# Design review: a helical minibinder for a DUF3168 domain-containing protein

This site on a DUF3168 domain-containing protein poses a problem of mixed chemistry. Its strands and loops present small nonpolar side chains, such as valine and proline, among lysines, arginines and exposed backbone groups. A binder has to cover the nonpolar surface while leaving the polar groups either a partner or access to water.

Target sequence, possibly one domain of the full protein: MSVVRVQADPAPRLADWLETAMPSADIATGVPRNWSYDGRPLVVIADDSGPVQWPVKSDHTIRVTARAAGPDSARTVVRTAVGLLHTAKLTGIVISRSSGGVIGSRDSATSTYIASALMTIHARTEEL

Starting binder, 81 residues long: SERERMKRRIDELKKDLKKLLDKIIEAVDKGDKKEGYKNVRDMEKVLRELRKLAKKMGDEQALQDADDLEEMMKLAIRAMQ

A model of the two together, with the target as the first chain:
Amino acid sequence: MSVVRVQADPAPRLADWLETAMPSADIATGVPRNWSYDGRPLVVIADDSGPVQWPVKSDHTIRVTARAAGPDSARTVVRTAVGLLHTAKLTGIVISRSSGGVIGSRDSATSTYIASALMTIHARTEEL
Amino acid sequence: SERERMKRRIDELKKDLKKLLDKIIEAVDKGDKKEGYKNVRDMEKVLRELRKLAKKMGDEQALQDADDLEEMMKLAIRAMQ
């Protein structure tokens, strides 16, 4: 019986790792339903996808987004999250240098500020 | 400082490894075994240098990256056969 290989799903693994490394923030792979700022920033790790080089690896643009009470705080949180992720030791994931700067905006629905940054990663295919 | 130079060298070696891996994968896609194995030999040399420097620096993340890149190379070699 042949070994089955599958494309990696790195965002949850990055989020789980960051959750341990950054206890000052809530970490998720999407904005939780009914989320509001409660004194703790939210960091969302989203996978914007990328080229697949089957059966070896896929490349992923990872969007790291922080929500916080102020624009400077949001920028600091995302910069901190990206910096920590560059130190991550995750089997099968090789993190490349961040390709984008920090972009900020405001979310009027929650009266919070958003900052985002992009990272590129190489994720090895996995065995089932 | 010397430590800063070694960290930059580690980053350069990782970049070189990624380029070599891409070339190996491209060679597999084209069925060009000769070019594929040539780049494998080059990549093995760079992997040895990276591990030596990462060990000297105590850079555990770089050592993990080397292991991951080597496993990706092995998958490409298997696909070439």

The binder meets the site with helices 1 and 3. On helix 1, Leu21 and Asp22 engage the target's Lys57, and Ile25 lies against target Gln53 and Val56. Helix 3 runs from Gln61, beside target Lys89, to Ala79, beside target Pro55.

All structures and binding effects here are predicted by computation, and none is an experimental finding. Each step modifies the baseline, meaning the best design so far, and is compared with it. Target residues are identified as such, and all others belong to the binder.

## The contact faces of helices 1 and 3

Step 1 changes Lys18 to Tyr, Ile25 to Lys and Asp65 to Ile. Predicted affinity decreases sharply. In the baseline, Lys18 hydrogen bonds to target Ser96, Ile25 covers target Gln53 and Val56, and Asp65 grazes target Ile93 and Val94. The variant has no reliable bound structure, so its contacts are unknown. A new positive charge near the target's Lys57 is one possible liability.

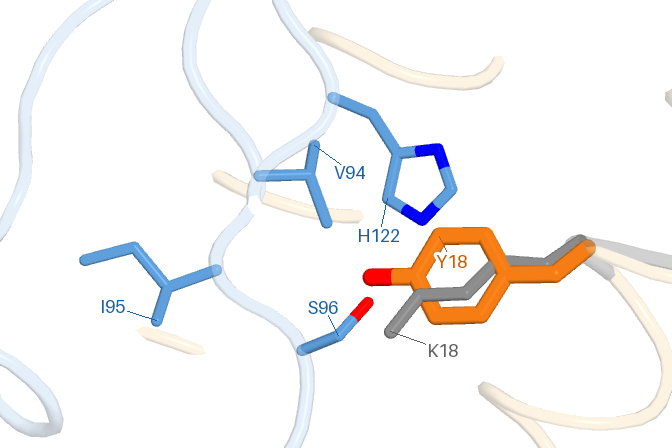
Lys18 to Tyr, overlaid on the earlier pose, with the old side chain in gray, the new one in orange and target Val94, Ile95, Ser96 and His122 in blue. Only one of the repeated predictions is pictured each time, with dashes for its possible hydrogen bonds; the text counts only contacts that most of the models share.

Step 2 combines Ile25 to Val, Glu60 to Trp and Asp65 to Leu, and it underperforms severely in silico. Valine offers less surface than isoleucine for target Gln53 and Val56. The other changes replace two acids at the margin of the interface, one of them near target Lys89, with hydrophobic groups. No dependable pose emerges to show which change matters.

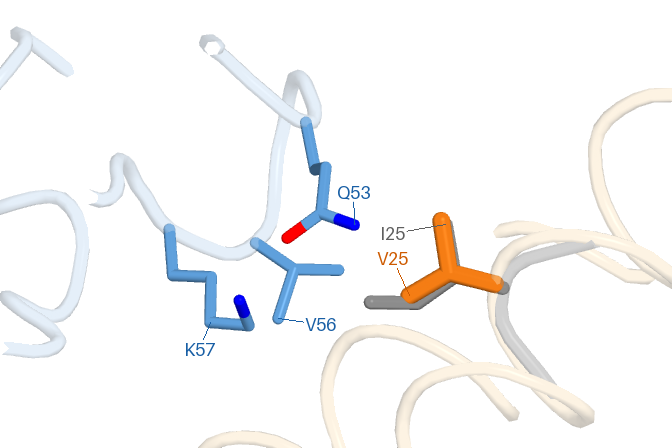
Ile25 to Val, superimposed on the earlier pose beside target Gln53, Val56 and Lys57.

In step 3, Gln61 to Val, Met72 to Trp and Leu75 to Glu bring a large decrease in predicted affinity. All three alter contacts on helix 3: Gln61 rests on target Lys89, Met72 sits among target Val56, Lys57, His122 and Arg124, and Leu75 meets target Arg5, Val56 and Arg124. The variant cannot be placed with confidence. A rigid indole may fit poorly where flexible methionine does, and glutamate may be a poor cover for valine.

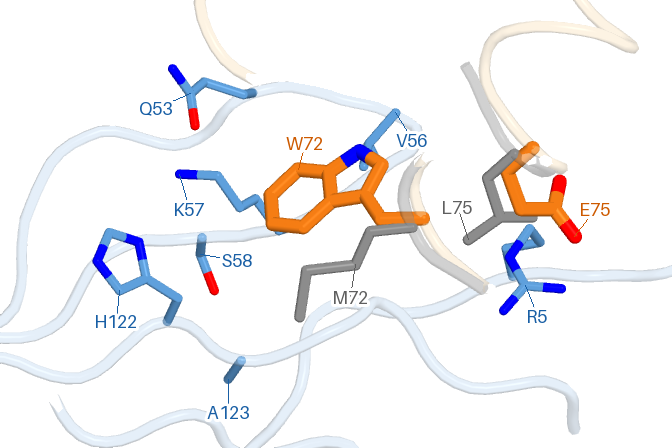
Met72 to Trp and Leu75 to Glu, overlaid on the earlier pose near target Arg5, Val56, Lys57 and His122.

Step 4 changes Lys7 to Arg, Gly36 to Phe and Arg78 to Lys, one on each helix, and underperforms by a wide margin in silico. None of the original residues touches the target consistently, so contacts do not explain why the variant lacks a credible pose. Phenylalanine in place of glycine might disturb the binder's own packing.

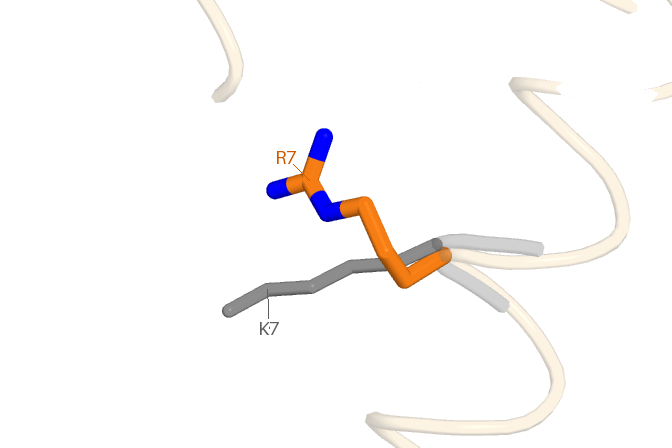
Lys7 to Arg, overlaid on the earlier pose, with no target residue near enough to draw.

Step 5 makes Leu21 to Met, Asp22 to Glu and Leu69 to Lys. Predicted affinity decreases steeply, leaving the starting design as the baseline. There, Leu21 lies along target Lys57, Asp22 forms a salt bridge with the same lysine, and Leu69 covers target Val94. The variant's binding mode is unresolved, but putting a charge against that valine could be costly, as could altering both partners of the lysine.

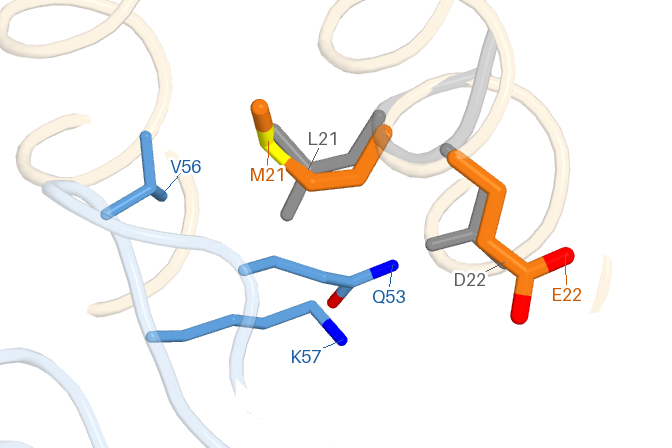
Asp22 to Glu and Leu21 to Met, superimposed on the earlier pose with target Gln53, Val56 and Lys57.

## Around the target's Trp54 loop and Val94 strand

Step 6 changes Arg9 to Lys, Val28 to Lys and Asp65 to Thr. Predicted affinity increases greatly, and all three changes enter the baseline. Val28 has no lasting contact, whereas Lys28 reaches from helix 1 to hydrogen bond with the backbone of target Trp54. Thr65 settles against target Val94, which aspartate only skims, and the unchanged Gln61 gains a hydrogen bond to the backbone of target Ala88. Position 9 stays out of the interface.

Both new contacts at the changed positions make chemical sense. Lysine carries a hydrogen bond donor on a long chain, and threonine offers valine a methyl group in place of a charge. Their separate contributions are unknown.

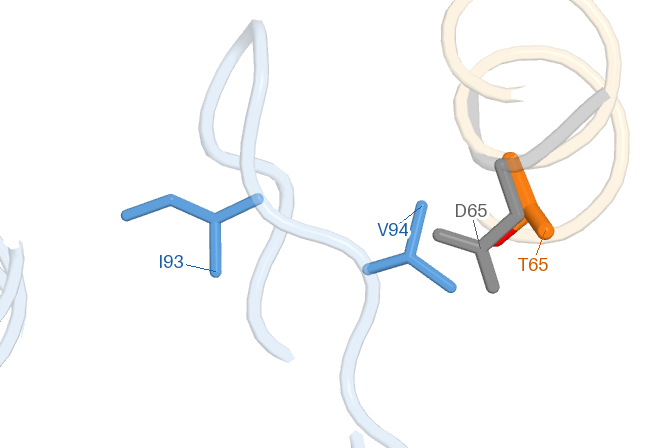
Asp65 to Thr beside target Ile93 and Val94.

Step 7, with Lys19 to Gln, Ile25 to Glu and Lys28 to Leu, underperforms in silico. Leucine cannot supply the hydrogen bond to target Trp54 and only brushes the loop. Glu25 keeps contact with target Gln53 but gives up target Val56, and it forms a salt bridge with target Lys57 while Asp22 loses its own. The new ion pair therefore seems only to replace an existing one. Position 19 has no regular partner in either design.

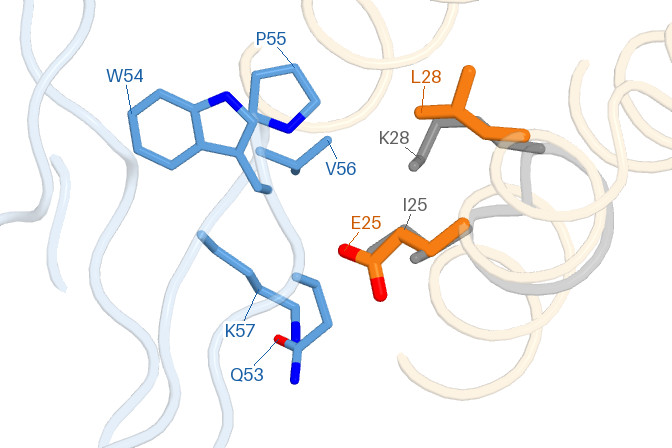
Ile25 to Glu and Lys28 to Leu along the target segment from Gln53 to Lys57.

Step 8 changes Ser1 to Asn, Leu21 to Phe and Ile24 to Ala, and predicted affinity decreases sharply. Of the original residues, only Leu21 has a consistent target contact, at Lys57. No trustworthy pose is found for the variant. A bulkier ring at 21 together with a smaller side chain at 24 may change how helix 1 sits.

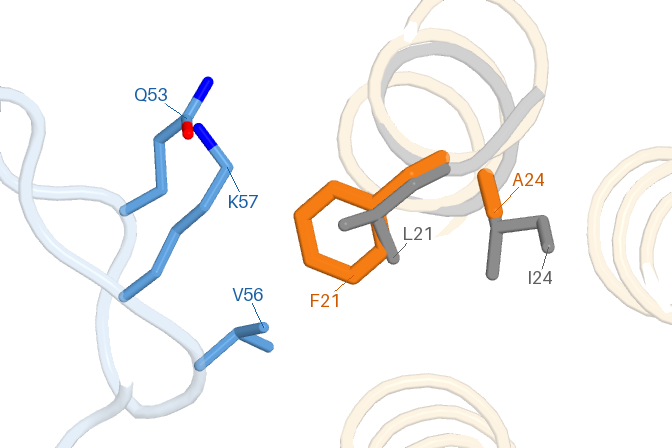
Leu21 to Phe and Ile24 to Ala, overlaid on the earlier pose near target Gln53, Val56 and Lys57.

Step 9 makes Arg78 to Lys alone. Predicted affinity is essentially unchanged, and the baseline keeps arginine. Neither residue holds a target contact from this spot on helix 3, although Glu60 now leans on target Lys89. The result suggests that this conservative change is not the source of the loss in step 4.

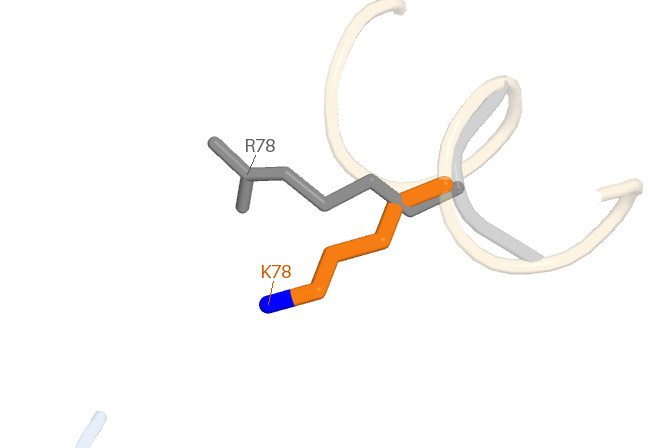
Arg78 to Lys, with no target residue close enough to appear.

With Leu21 to Phe, Leu69 to Phe and Leu75 to Asp, step 10 underperforms heavily in silico. The binder shifts on the target. Phe21 adds target Val56 and Arg124 to its contact with target Lys57, while position 69 moves from target Val94 to target Gln53 and Lys57. Asp75 leaves the patch around target Val56 and hydrogen bonds to target Ser96 and His122.

The move costs the Lys28 hydrogen bond and the salt bridges from Asp22 to target Lys57 and from Asp68 to target Arg124. One or more of these leucines probably helps to set the binder's position.

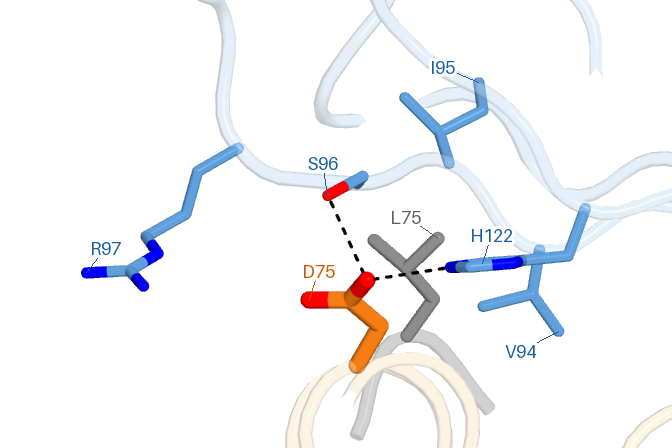
Leu75 to Asp, with the old binder superimposed on the new pose, near target Val94, Ser96, Arg97 and His122.

Step 11 changes only Ala76 to Ile, and the decrease in predicted affinity is large. Alanine on helix 3 just reaches target Val56, and with isoleucine no convincing complex is obtained. Here the loss belongs to a single change. There is probably too little room for a branched side chain, either against the target or within the binder.

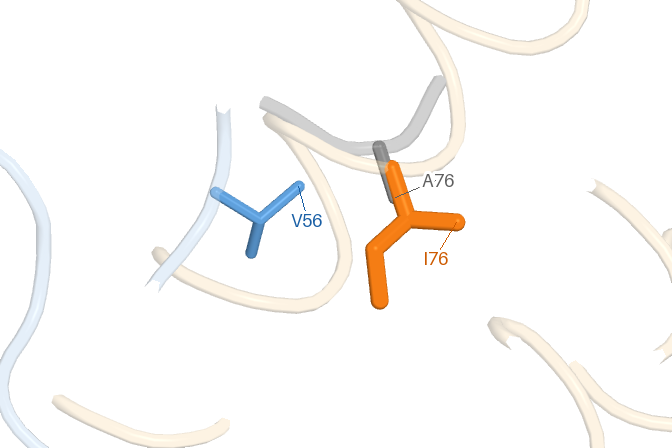
Ala76 to Ile beside target Val56.

Step 12 introduces Lys28 to Tyr, Glu60 to Tyr and Leu69 to Tyr. It strongly underperforms in silico. Tyr28 loses the backbone hydrogen bond and only skims target Trp54 and Pro55. Tyr60 remains marginal at target Lys89, Tyr69 still covers target Val94, and Leu21 gains contact with target Val56. The missing hydrogen bond is the clearest difference, though the bulk of Tyr69 may also count.

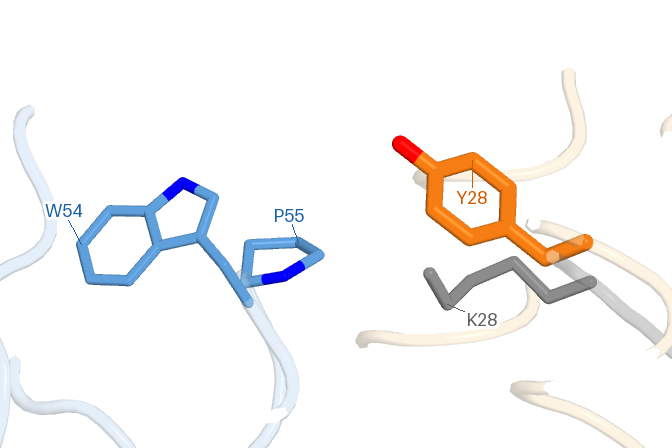
Lys28 to Tyr beside target Trp54 and Pro55.

## The rim of the interface and neighboring contacts

Step 13 changes Lys15 to Asp, Asp29 to Asn and Arg78 to Lys. It outperforms the baseline in silico, and all three changes are carried forward. Positions 15 and 78 have no persistent contact before or after, and Asn29 only comes within light reach of target Gln53. Elsewhere, Asp11 now rests against target Arg97 and Gln61 against target Ala88.

Since Arg78 to Lys alone is neutral in step 9, the helix 1 changes are the likelier cause. Reversing the charge at 15 may suit the basic surface near target Arg97, but the direct contacts do not settle this.

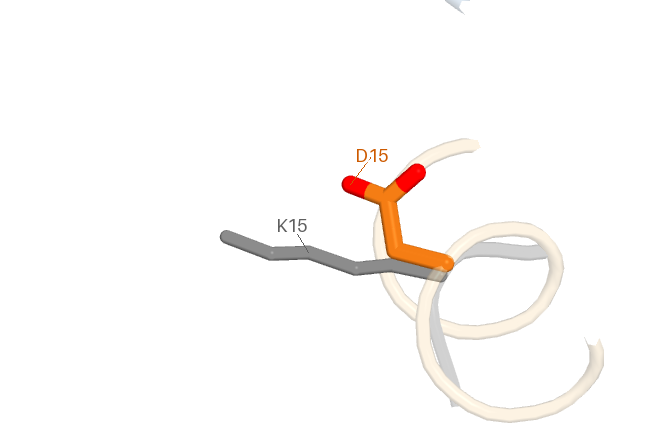
Lys15 to Asp, with no target residue within drawing distance.

In step 14, Lys28 to Met, Gly36 to Ala and Gln64 to Asp decrease predicted affinity. Methionine has much of lysine's length but no donor, and the hydrogen bond to target Trp54 gives way to a glancing contact. Asp64 hardly reaches target Lys89, against which the longer glutamine rests. Gln61 loses its packing against target Ala88, while Asp68 gains some against target Val94. Position 36 remains off the interface.

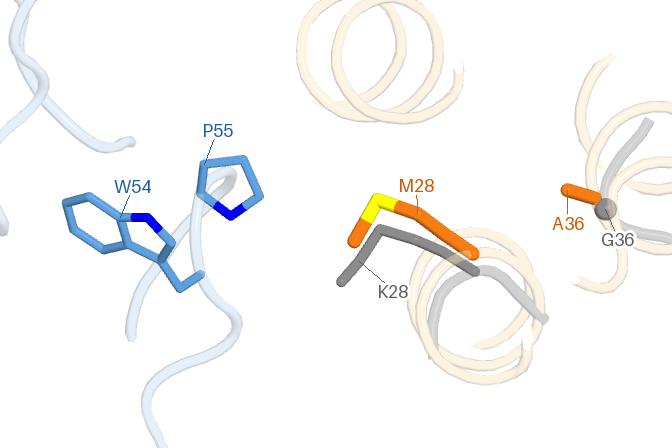
Lys28 to Met and Gly36 to Ala, shown with target Trp54 and Pro55.

Step 15 pairs Met43 to Phe and Lys45 to Glu on helix 2 with Thr65 to Phe on helix 3, and underperforms in silico. Neither helix 2 position engages the target. Phe65 keeps the contact with target Val94, and Asp68 joins it. However, the Asp22 salt bridge disappears, as does the packing of Gln61 on target Ala88 and Gln64 on target Lys89. Such scattered losses suggest that added bulk alters the overall fit.

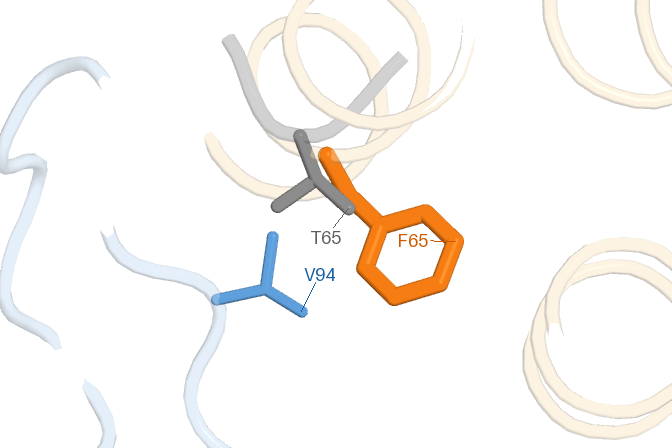
Thr65 to Phe beside target Val94.

Step 16 changes Asp11 to Asn, Lys28 to Glu and Glu60 to Asp. Predicted affinity decreases greatly. Asn11 stays against target Arg97 and Asp60 remains at the edge of target Lys89, but Glu28 has no hold on the target's Trp54 loop. Gln61 also loses its packing against target Ala88. The charge reversal is a plausible main cause, since a carboxylate cannot donate a hydrogen bond to a backbone carbonyl.

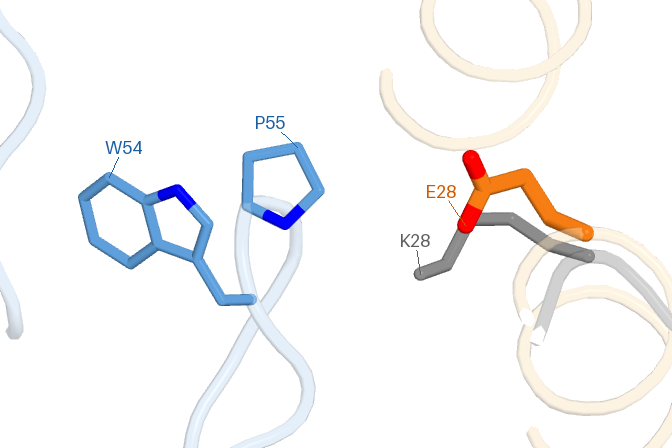
Lys28 to Glu, shown with target Trp54 and Pro55.

## The target's His122 strand and Lys89 loop

Step 17 makes the single change Lys18 to Ile. Predicted affinity increases, and Ile18 joins the baseline. Before the change, Lys18 on helix 1 hydrogen bonds to the backbone of target Ile95 and lies against target His122. Isoleucine keeps only the histidine contact. Glu71 also loosens from target Arg124, and Asp22 comes close to the like charge of target Asp59.

The gain belongs to this change, yet the contacts alone do not account for it. A compact nonpolar side chain may be cheaper to bury beside the histidine than an ammonium group that has to shed water.

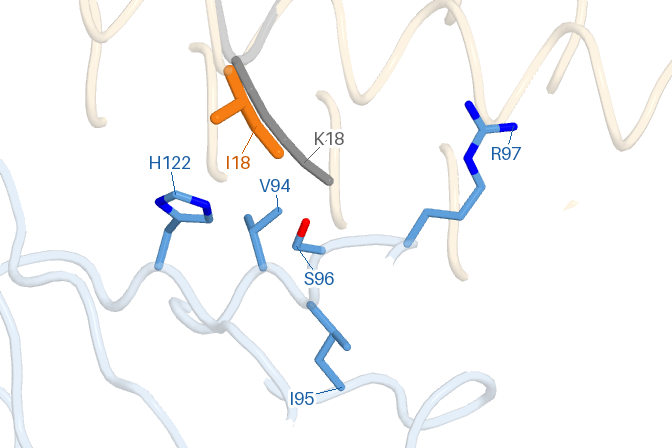
Lys18 to Ile near target Val94, Ile95, Ser96, Arg97 and His122.

Step 18 combines Lys28 to Leu, Gln61 to Asp and Glu71 to Tyr. It underperforms severely in silico and is not kept. Gln61 hydrogen bonds to the backbone of target His86 and Ala88 and nestles against target Thr87, Ala88 and Lys89. Asp61 retains only the lysine, now with a salt bridge. Leu28 again forfeits the bond to target Trp54.

Tyr71 lies against target Arg124, but Asp68 loses its salt bridge to that arginine and its packing on target Gly92, and Leu75 also parts from the arginine. The new contacts apparently do not repay those lost.

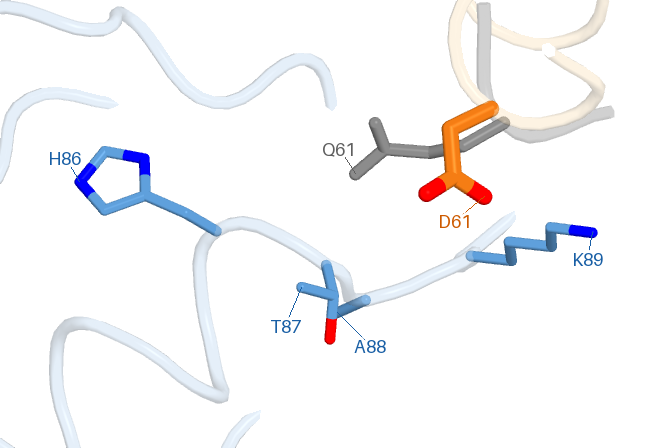
Gln61 to Asp beside target His86, Thr87, Ala88 and Lys89.

## The interface as a whole

The best design is the one from step 17, which far outperforms the starting binder in silico and has a confidently predicted interface. It carries Arg9 to Lys, Lys15 to Asp, Lys18 to Ile, Val28 to Lys, Asp29 to Asn, Asp65 to Thr and Arg78 to Lys.

Final sequence: SERERMKRKIDELKDDLIKLLDKIIEAKNKGDKKEGYKNVRDMEKVLRELRKLAKKMGDEQALQTADDLEEMMKLAIKAMQ

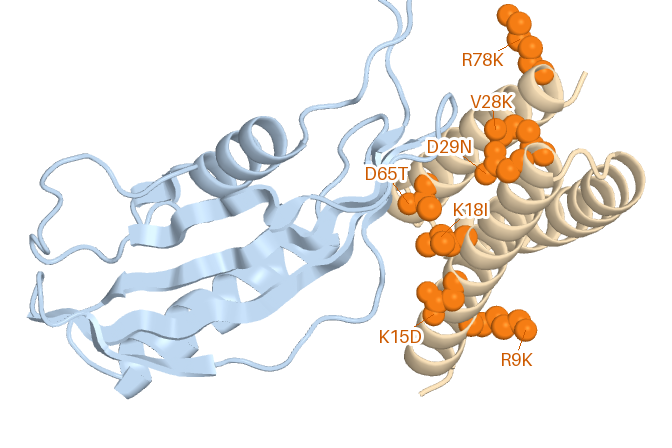
The whole final complex, with the target in pale blue, the binder in pale orange and side chains that differ from the start as orange spheres.

The predictions favor a center of aliphatic side chains. Leu21, Ile25, Met72 and Leu75 cover the patch formed by target Val56, Lys57 and Arg124, with Ala79 against target Pro55. Thr65 and Leu69 cover target Val94. Ile18 meets target His122 and is the only improvement demonstrated by a change made alone.

Around this center, they favor polar side chains that reach the target's backbone: Lys28 for target Trp54, Gln61 for target His86 and Ala88, and Asp68 for target Gly92. Every variant that replaces Lys28 loses its hydrogen bond and underperforms in silico, although each carries other changes too. Acids complement the basic residues, with Asp22 paired to target Lys57, Asp68 to target Arg124 and, in the final model, Asp15 to target Arg97.

The predictions argue most directly for keeping position 76 small. With less certainty, because the changes come in groups, they disfavor aromatic rings at 21, 65, 69 and 72 and charges at 25, 69 and 75. They also favor preserving the existing backbone hydrogen bonds and ion pairs over trading them for a new salt bridge.